Client: The target is a CbrC family protein from Streptomyces: MSAELPFFRYHPDALASGSIRASAESCACCGRSTGWIYTATFYSAQEVSGRFCPWCIADGSAADRFSGEFTDSYGLDGVSDDVLHEVTRRTPGFHAWQDPHWLVHCRDASAFVGEVGYTELAEHPEALDQLRVDLRLDGHRDESRLERLLTNLGEGMTAMLFRCTVCDAHHAYVDAS

The starting antibody Fv, numbered sequentially along each chain, is: VH: QVQLVQSGAEVKKPGSSVKVSCKASGGSFRDSGISWVRQAPGQGLEWMGWIRPKFDLFNYAQKFQGRVIITADESSNTAYMELNSLKSEDTAVYYCAKKGDYEDGDYKKIFLNRLDIWGQGTMVTVSS VL: DIVLTQTPLSLPVSLGDQASISCRSSQSAVRGNLVSGYHWYLQKPGQSPKLLIYKGSKRFSGVPDRFSGSGSGTDFTLKISRVEAEDLGVYFCSQSRFFSAVTFGAGTKLELK

Predicted complex (target, then binder):
């Protein structure tokens, strides 16, 4: 009888995002073949042969045993140490072209929803408006070029979509190779 | 791995133009951008602009708007920086630079146009 | 535009000293959701600049662990725990944005007393 997958507050749909996949591979941490494996990046000075099951992520044993983290903590300095440790050590990371940037909102880490294109992002107009503001602040003042950048998301540039764990607002950043 | 090789030194008169080339070998700049940075004798580094050919994106520093043109030829893996209306103050070493394409773990760990690969520099002297 | 202010502009040291160089940005690295990175470069005489530290604190491949970076917001610091002869040269901080806008500080010359 398969155990239910752990719930991850900051990455609630790790199957849909592809960070967790079905696999017969044995966990490099506990040695068991649990039926599931983590597929994204693990940052550690130690060489790790193999990958981890979701349970060894959720209880922190993979991060502890191999002295590593599942995401870069850059930009997480506005949250409590407990939140920081949960996001970096007990939450599956996500696939990204650049180093992952975990978003913060309302003094909590946000929940990662997924890597999306314009079609999905447009269902969240508050996230679109927030991206426009951020891109203008980054110096993109030609409105037709800015809108073309947004409408071409999903074509080698993508939006990394998050939902605030406090107020439920969606927000995002742009990732590209 | 990736090397950036620039064209040779040039001596130019005021009012003329210069076009410096930068050829990438052992890698590509199509997916990652290439920046141009100059350094006047005894002075610091001055970013001029950047191009990312895959998305037809470019950005020029305000100081050089209207005088600089940065282009790329993907078939020859070569980028170009053209500076027009040269003045004696434009005497400098001109560098091309890009982020590397190396991998760190399961992904390429590339952050925001850090410049870890630099060309050898091209001296441009503007004198009458 | 972003302005980076480095201090000091000249730092005389003896070999084995600890060295500390500061960089202050006119704009915070954390604004909105866009990623802005801070980097440190060393330029030795007659050479192209070389990357030392990226994202404020991460050492680039091959950089000795006597180099460390720290800071947040608008204030960033590069430290060398024990200066060696090969560390002499001009240090530049920089700030970069997603679409290649790059700013450099004026530089700090690390030199023997």
């Amino acid at each position: 009888m398969s155990a239910e997958l752990p719930f991850f507050r900051y990455h609630p749909d790790a199957l849909a995002s592809g960070s967790i996949r079905a696999s017969a591979e044995s966990c490099a941490c506990c040695g068991r073949s649990t039926g599931w494996i983590y597929t994204a990046t693990f940052y550690s000075a130690q060489e790790v042969s193999g990958r981890f099951c979701p349970w060894c992520i959720a209880d922190g044993s993979a991060a502890d045993r191999f002295s590593g983290e599942f995401t870069d903590s850059y930009g997480l300095d506005g949250v409590s140490d407990d939140v920081l440790h949960e996001v970096t050590r007990r939450t599956p990371g996500f696939h990204a072209w650049q180093d992952p940037h975990w978003l913060v909102h309302c003094r909590d880490a946000s929940a990662f929803v997924g890597e999306v294109g314009y079609t999905e992002l447009a269902e969240h107009p508050e996230a679109l408006d927030q991206l426009r503001v951020d891109l203008r602040l980054d110096g993109h003042r030609d409105e037709s070029r800015l809108e073309r950048l947004l409408t071409n998301l999903g074509e080698g540039m993508t939006a990394m979509l998050f939902r605030c764990t406090v107020c439920d607002a969606h927000h995002a950043y742009v990732d590209a190779s | 791995q990736v090397q950036l090789v620039q064209s040779g030194a040039e001596v130019k008169k005021p009012g003329s133009s210069v076009k410096v080339s930068c050829k990438a070998s052992g890698g590509s700049f199509r997916d990652s951008g290439i920046s141009w940075v100059r350094q006047a004798p005894g002075q610091g580094l001055e970013w001029m602009g950047w191009i990312r050919p895959k998305f037809d994106l470019f950005n020029y520093a305000q100081k050089f708007q209207g005088r600089v043109i940065i282009t790329a030829d993907e078939s020859s893996n070569t980028a170009y920086m053209e500076l027009n209306s040269l003045k004696s103050e434009d005497t400098a070493v001109y560098y091309c630079a890009k982020k590397g394409d190396y991998e760190d773990g399961d992904y390429k760990k590339i952050f925001l146009n850090r410049l870890d690969i630099w060309g050898q520099g091209t001296m441009v002297t503007v004198s009458s | 535009d972003i302005v980076l202010t480095q201090t000091p502009l000249s730092l005389p040291v003896s070999l084995g000293d600890q060295a500390s160089i500061s960089c202050r940005s006119s704009q915070s690295a954390v604004r909105g959701n866009l990623v802005s990175g801070y980097h440190w470069y060393l330029q030795k005489p007659g050479q192209s600049p070389k990357l030392l530290i990226y994202k404020g604190s991460k050492r680039f491949s091959g950089v000795p662990d006597r180099f460390s970076g720290s800071g947040s917001g608008t204030d960033f610091t590069l430290k060398i725990s024990r200066v060696e002869a090969e560390d002499l040269g001009v240090y530049f901080c920089s700030q970069s944005r997603f679409f290649s806008a790059v700013t450099f500080g004026a530089g700090t010359k690390l030199e023997l007393k």

Consultant: Every structure here is computed, and every verdict on binding comes from a prediction about the interface, not a measurement.

Client: What does L:R31D/L:F99S do?

Consultant: The model makes it less likely to bind than the start. With H: and L: marking the antibody's heavy and light chains, and target residues unprefixed, L:Arg31 in CDR-L1 originally hydrogen-bonds to the Leu137 backbone, while L:Phe99 in CDR-L3 rests against His140, Leu149 and Met157. The mutant's placement is uncertain, but serine probably gives up hydrophobic contact, and aspartate may be unwelcome near Asp138.

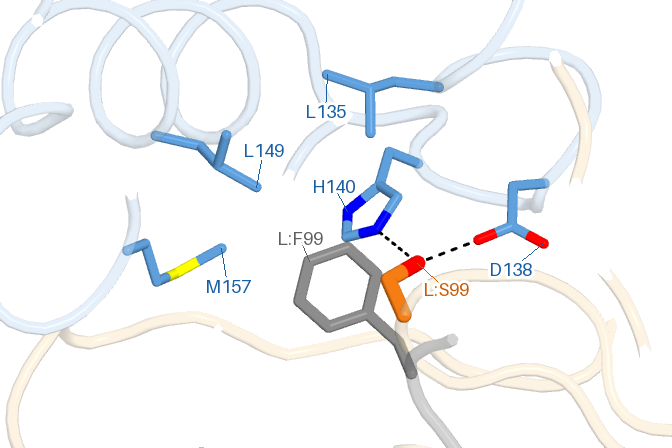
L:F99S near Asp138, His140, Leu149 and Met157, with the old side chain gray, the new one orange and target residues blue. Only one of the repeated predictions is pictured each time, with dashes for its possible hydrogen bonds; the text follows the consensus of the predictions, so the two can differ.

Client: And L:G32R/L:N33S/L:L34Y?

Consultant: This is predicted to be less likely to bind. In the starting CDR-L1, L:Gly32 grazes Asp134, L:Asn33 hydrogen-bonds to Gln130, His171 and the Ala172 backbone, and L:Leu34 lies along helical Asp134, Leu135 and Asp138. Serine may be too short for asparagine's bonds, though no reliable pose emerges to confirm it.

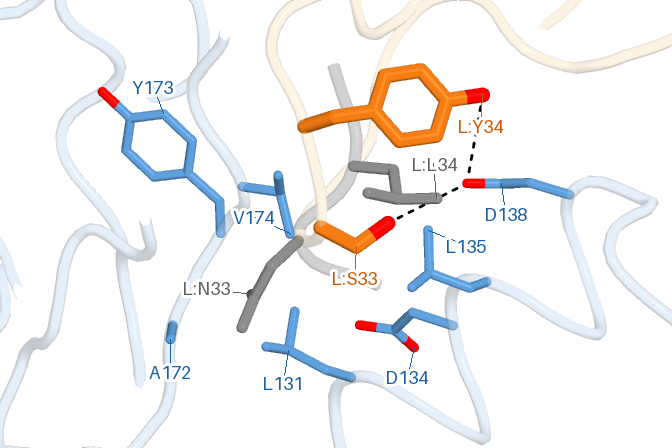
L:N33S/L:L34Y near Asp134, Leu135, Asp138 and Ala172.

Client: How about L:G32A/L:L34S/L:F99W?

Consultant: Binding again becomes less likely, by the model. Serine shrinks the side chain facing the Asp134 helix, and tryptophan enlarges the one facing Leu149 and Met157. Either could spoil the fit, as could replacing the flexible glycine, but the structure is too uncertain to say.

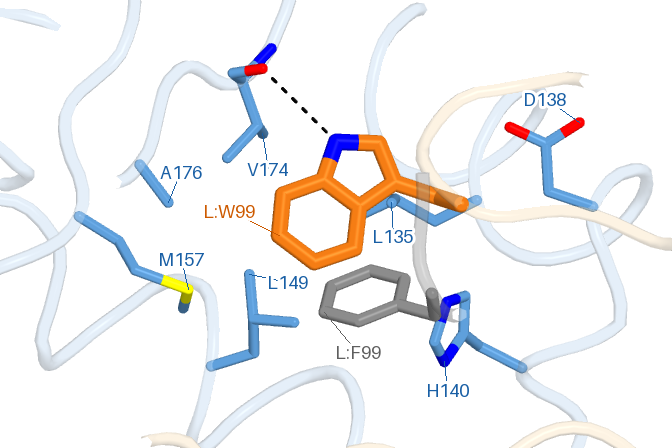
L:F99W near His140, Leu149, Met157 and Val174.

Client: What happens with H:F55H/H:F111Y/L:F99L?

Consultant: It comes out far more likely to bind in the model and becomes the current lead. In CDR-H2, H:His55 keeps phenylalanine's contacts with Gly156 and Met157 and adds Ala176. In CDR-H3, H:Tyr111 lies against Asp99, where phenylalanine only brushed Gln98. L:Leu99 keeps Met157, reaches Val174 and forms a backbone hydrogen bond with His140. The smaller leucine may seat its loop better, but the three mutations share the credit.

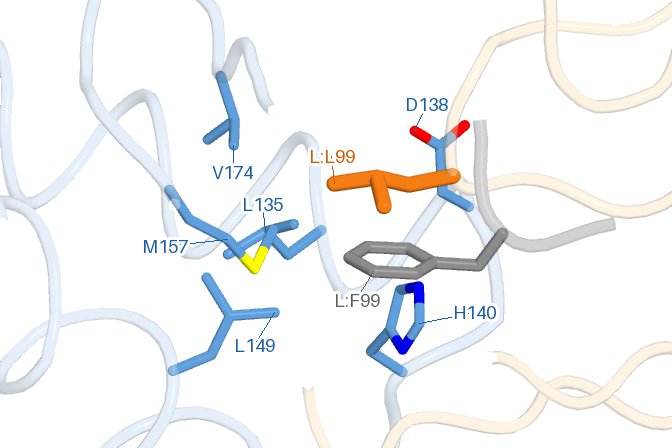
L:F99L near His140, Leu149, Met157 and Val174.

Client: What does L:Y38G/L:F98H/L:S100G do to that lead?

Consultant: It leaves the antibody far less likely to bind, the model says. L:Gly38 loses the backbone hydrogen bond to Tyr74. L:His98 trades phenylalanine's contacts with Gln98 and Ala176 for Tyr173 and a bond to the Asp99 backbone, and L:Gly100 leaves Asp138. The whole antibody shifts, and H:Ile110 loses its backbone pairing with Trp97. The added glycines may loosen the loops.

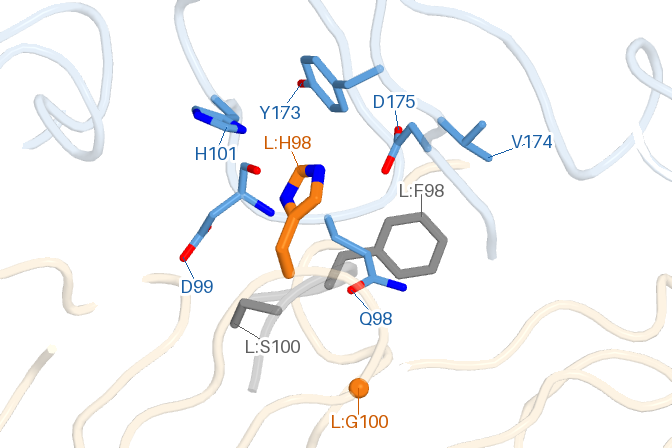
L:F98H/L:S100G near Gln98, Asp99 and Tyr173, with the old binder laid onto the new pose.

Client: And H:Y111S alone?

Consultant: By the model, it is less likely to bind than the current lead. Tyrosine's ring lies against Asp99, whereas serine hardly reaches that loop, and L:Asn33 also loses its bond to Ala172. A hydroxyl alone seems insufficient without the ring's reach and surface.

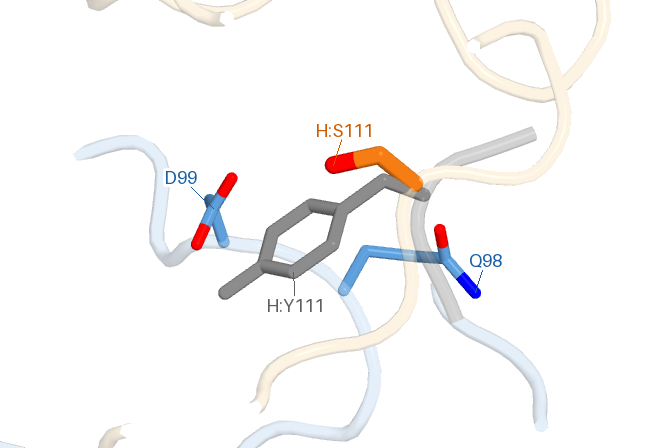
H:Y111S near Gln98 and Asp99.

Client: How does H:K54R/L:L34I/L:K58R fare?

Consultant: Conservative as it looks, it is computed to be less likely to bind. H:Arg54 loses lysine's hydrogen bond to Ser177. L:Ile34 keeps leucine's contacts with Asp134 and Leu137, and L:Arg58 in CDR-L2 adds a salt bridge with Asp99 to the one with Asp72. The lost Ser177 bond may contribute, as may L:Leu99 slipping off Met157.

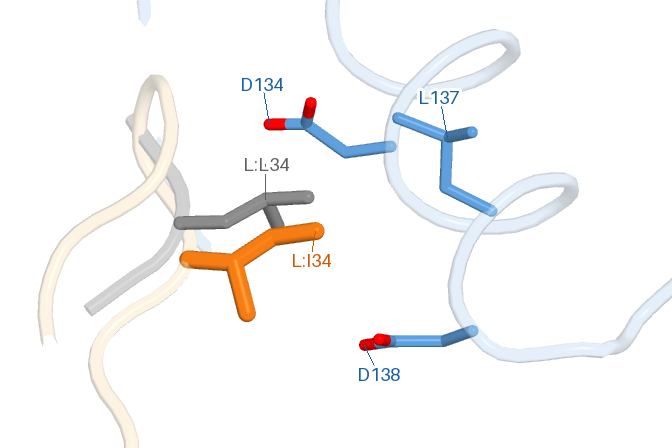
L:L34I near Asp134, Leu137 and Asp138.

Client: What about L:R97S?

Consultant: The model rates this more likely to bind, so it becomes the current lead. L:Arg97 in CDR-L3 forms a salt bridge with Asp138, which serine only grazes, yet L:Leu99 now settles against that aspartate. Perhaps the long arginine crowds its neighbours, and an exposed salt bridge often gains little once water is displaced.

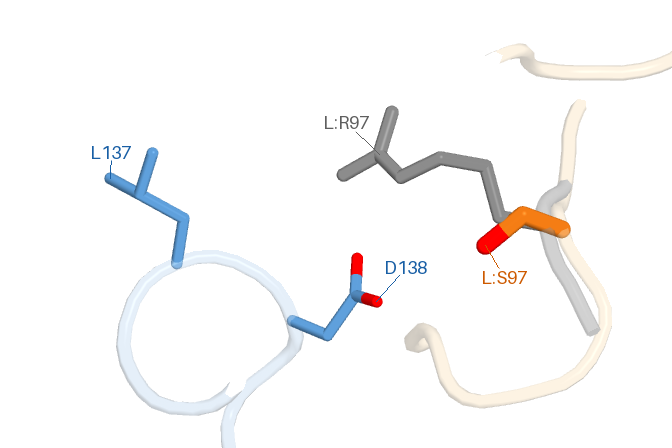
L:R97S near Leu137 and Asp138.

Client: And L:G37F?

Consultant: It is about as likely to bind as the current lead, by the model, and is not kept. Glycine in CDR-L1 scarcely meets Tyr74, while phenylalanine lies against both Tyr74 and Asp99. There appears to be room for a ring, but the contacts do not explain why it brings no gain.

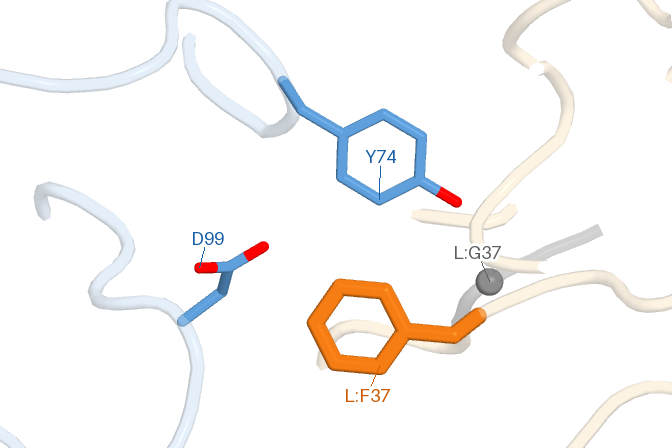
L:G37F near Tyr74 and Asp99.

Client: What comes of H:L112N/L:L34K?

Consultant: The predicted likelihood of binding is essentially unchanged, and the lead stays. H:Asn112 gives up only a faint touch on Gln98. L:Lys34 keeps Asp134 and exchanges Leu137 for a salt bridge with Asp138, while L:Asn33 loses hydrogen bonds to His101, Gln130 and Ala172. Gains and losses may cancel.

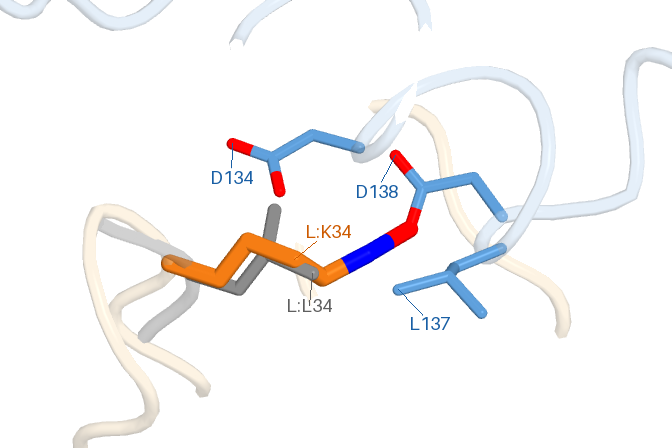
L:L34K near Asp134, Leu137 and Asp138.

Client: And H:L57F/L:L34F?

Consultant: That mutant is far less likely to bind, according to the model. H:Phe57 keeps Met157 but loses leucine's contact with Leu149. L:Phe34 leaves Leu137 and reaches toward Leu131, Leu135, Tyr173 and Val174. Meanwhile H:Asp56 loses its salt bridge with Arg145, and H:Asn59 its bond to the Asp138 backbone. The bulkier rings may disturb how CDR-H2 meets the helices.

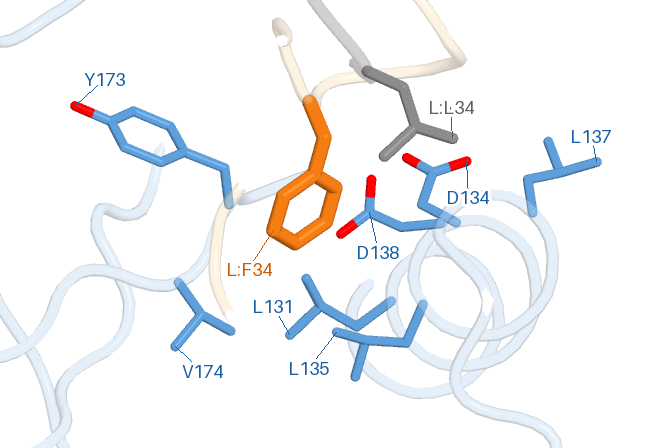
L:L34F near Leu131, Asp134, Leu135, Leu137, Tyr173 and Val174.

Client: What about L:S97T/L:L99I?

Consultant: The predicted chance of binding falls sharply. L:Thr97 presses more closely on Asp138. L:Ile99 loses leucine's backbone bond with His140 and its contact with Val174, lying instead against His140, Leu149 and Met157, as the original phenylalanine does. The pose moves, and H:His55 loses Met157, Ala176 and Ser177. Both new side chains branch next to the backbone, which CDR-L3 may accommodate poorly.

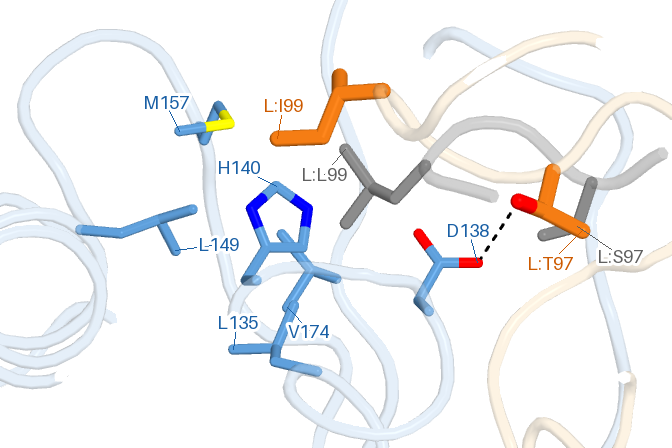
L:S97T/L:L99I near Asp138, His140, Leu149, Met157 and Val174.

Client: How does H:K109W/L:K55I do?

Consultant: The model finds it far less likely to bind. H:Lys109 in CDR-H3 hydrogen-bonds to the Ala96 backbone and lies along Asp99 and Pro100; tryptophan loses that bond and touches Asp99 and His101. L:Lys55 in CDR-L2 forms salt bridges with Asp72 and Asp99 and leans on Tyr74, whereas isoleucine only skims Tyr74. These acidic loops probably favor positive partners.

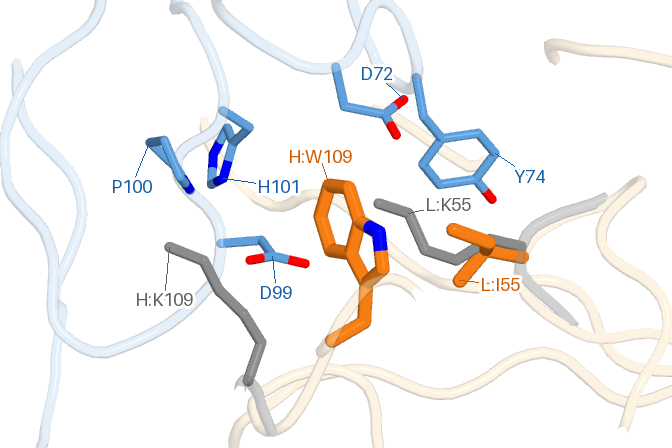
H:K109W/L:K55I near Asp72, Tyr74, Asp99, Pro100 and His101, with the old binder laid onto the new pose.

Client: And H:H55F/L:S100G?

Consultant: Binding is far less likely here too, by the model. Phenylalanine keeps Met157 and Ala176 but cannot make histidine's hydrogen bond to the Ser177 backbone. L:Gly100 replaces serine's contact with Asp138 by a backbone bond, and H:Asp56 loses its salt bridge with Arg145. Histidine's polarity may matter, but L:S100G also appears in an earlier mutant that fares badly, so the blame is unresolved.

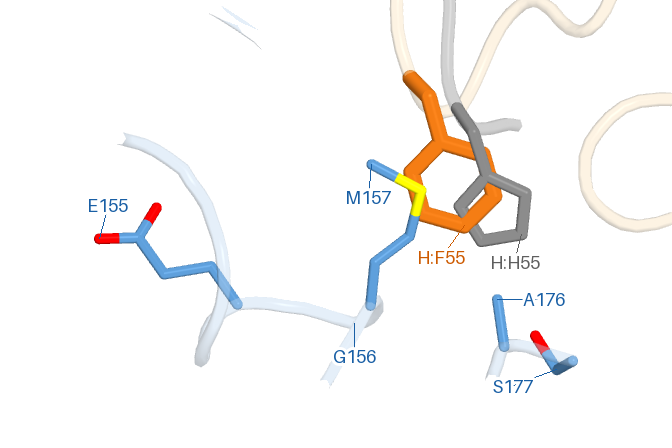
H:H55F near Gly156, Met157, Ala176 and Ser177.

Client: What does L:A29T/L:G37F give?

Consultant: It gives an antibody the model considers more likely to bind, and both mutations are kept. Alanine and glycine hardly reach Tyr74, while L:Thr29 and L:Phe37 both rest against it. H:Tyr107 gains a bond to the Ser44 backbone, though L:Lys58 loses its salt bridge with Asp72. Since L:G37F alone makes little difference, the gain probably comes from threonine, by itself or together with the ring.

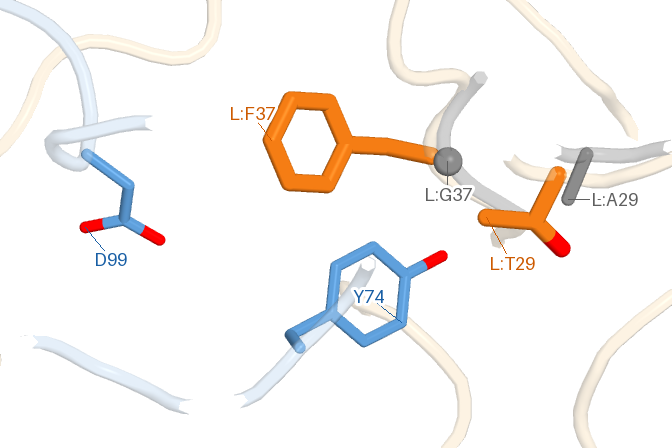
L:A29T/L:G37F near Tyr74 and Asp99.

Client: Which design is best overall?

Consultant: This latest lead, carrying H:F55H/H:F111Y/L:A29T/L:G37F/L:R97S/L:F99L. The model is confident in its interface and rates it far more likely to bind than the start.

Its sequence is: VH: QVQLVQSGAEVKKPGSSVKVSCKASGGSFRDSGISWVRQAPGQGLEWMGWIRPKHDLFNYAQKFQGRVIITADESSNTAYMELNSLKSEDTAVYYCAKKGDYEDGDYKKIYLNRLDIWGQGTMVTVSS VL: DIVLTQTPLSLPVSLGDQASISCRSSQSTVRGNLVSFYHWYLQKPGQSPKLLIYKGSKRFSGVPDRFSGSGSGTDFTLKISRVEAEDLGVYFCSQSSFLSAVTFGAGTKLELK

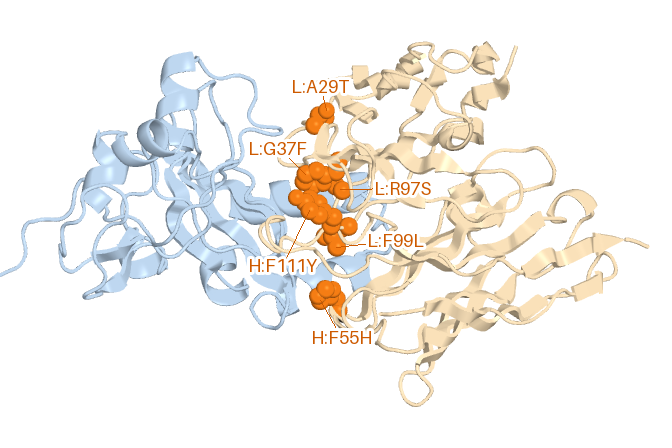
The whole final complex, with the target pale blue, the binder pale orange and side chains that differ from the start as orange spheres.

Client: So what does this target want from a binder?

Consultant: Around Met157, Val174 and Ala176, the predictions favor closely fitting hydrophobic side chains: L:Leu99, L:Phe98 and H:Leu57. Beside them, H:His55 and H:Lys54 supply hydrogen bonds to Ser177. At Asp72 and Asp99 they favor the positive L:Lys55, with H:Lys109 and the long, polar-tipped H:Tyr111 along the Asp99 loop. Tyr74 suits added contact from L:Thr29 together with L:Phe37. Near Asp138, small L:Ser97 is preferred to arginine, and hydrogen-bonds to it in the final model. L:Asn33 supplies a polar network with Gln130, His171 and Ala172, next to a slender leucine, or perhaps lysine, at L:34.

The predictions disfavor serine at H:111. Less certainly, because these mutations come in combinations, they disfavor aromatic rings at L:34, H:57 and L:99, branching next to the backbone at L:97 and L:99, glycine at L:38 and L:100, and removing the lysines that face the acidic loops. Throughout, an added contact or salt bridge is no guarantee of better predicted binding.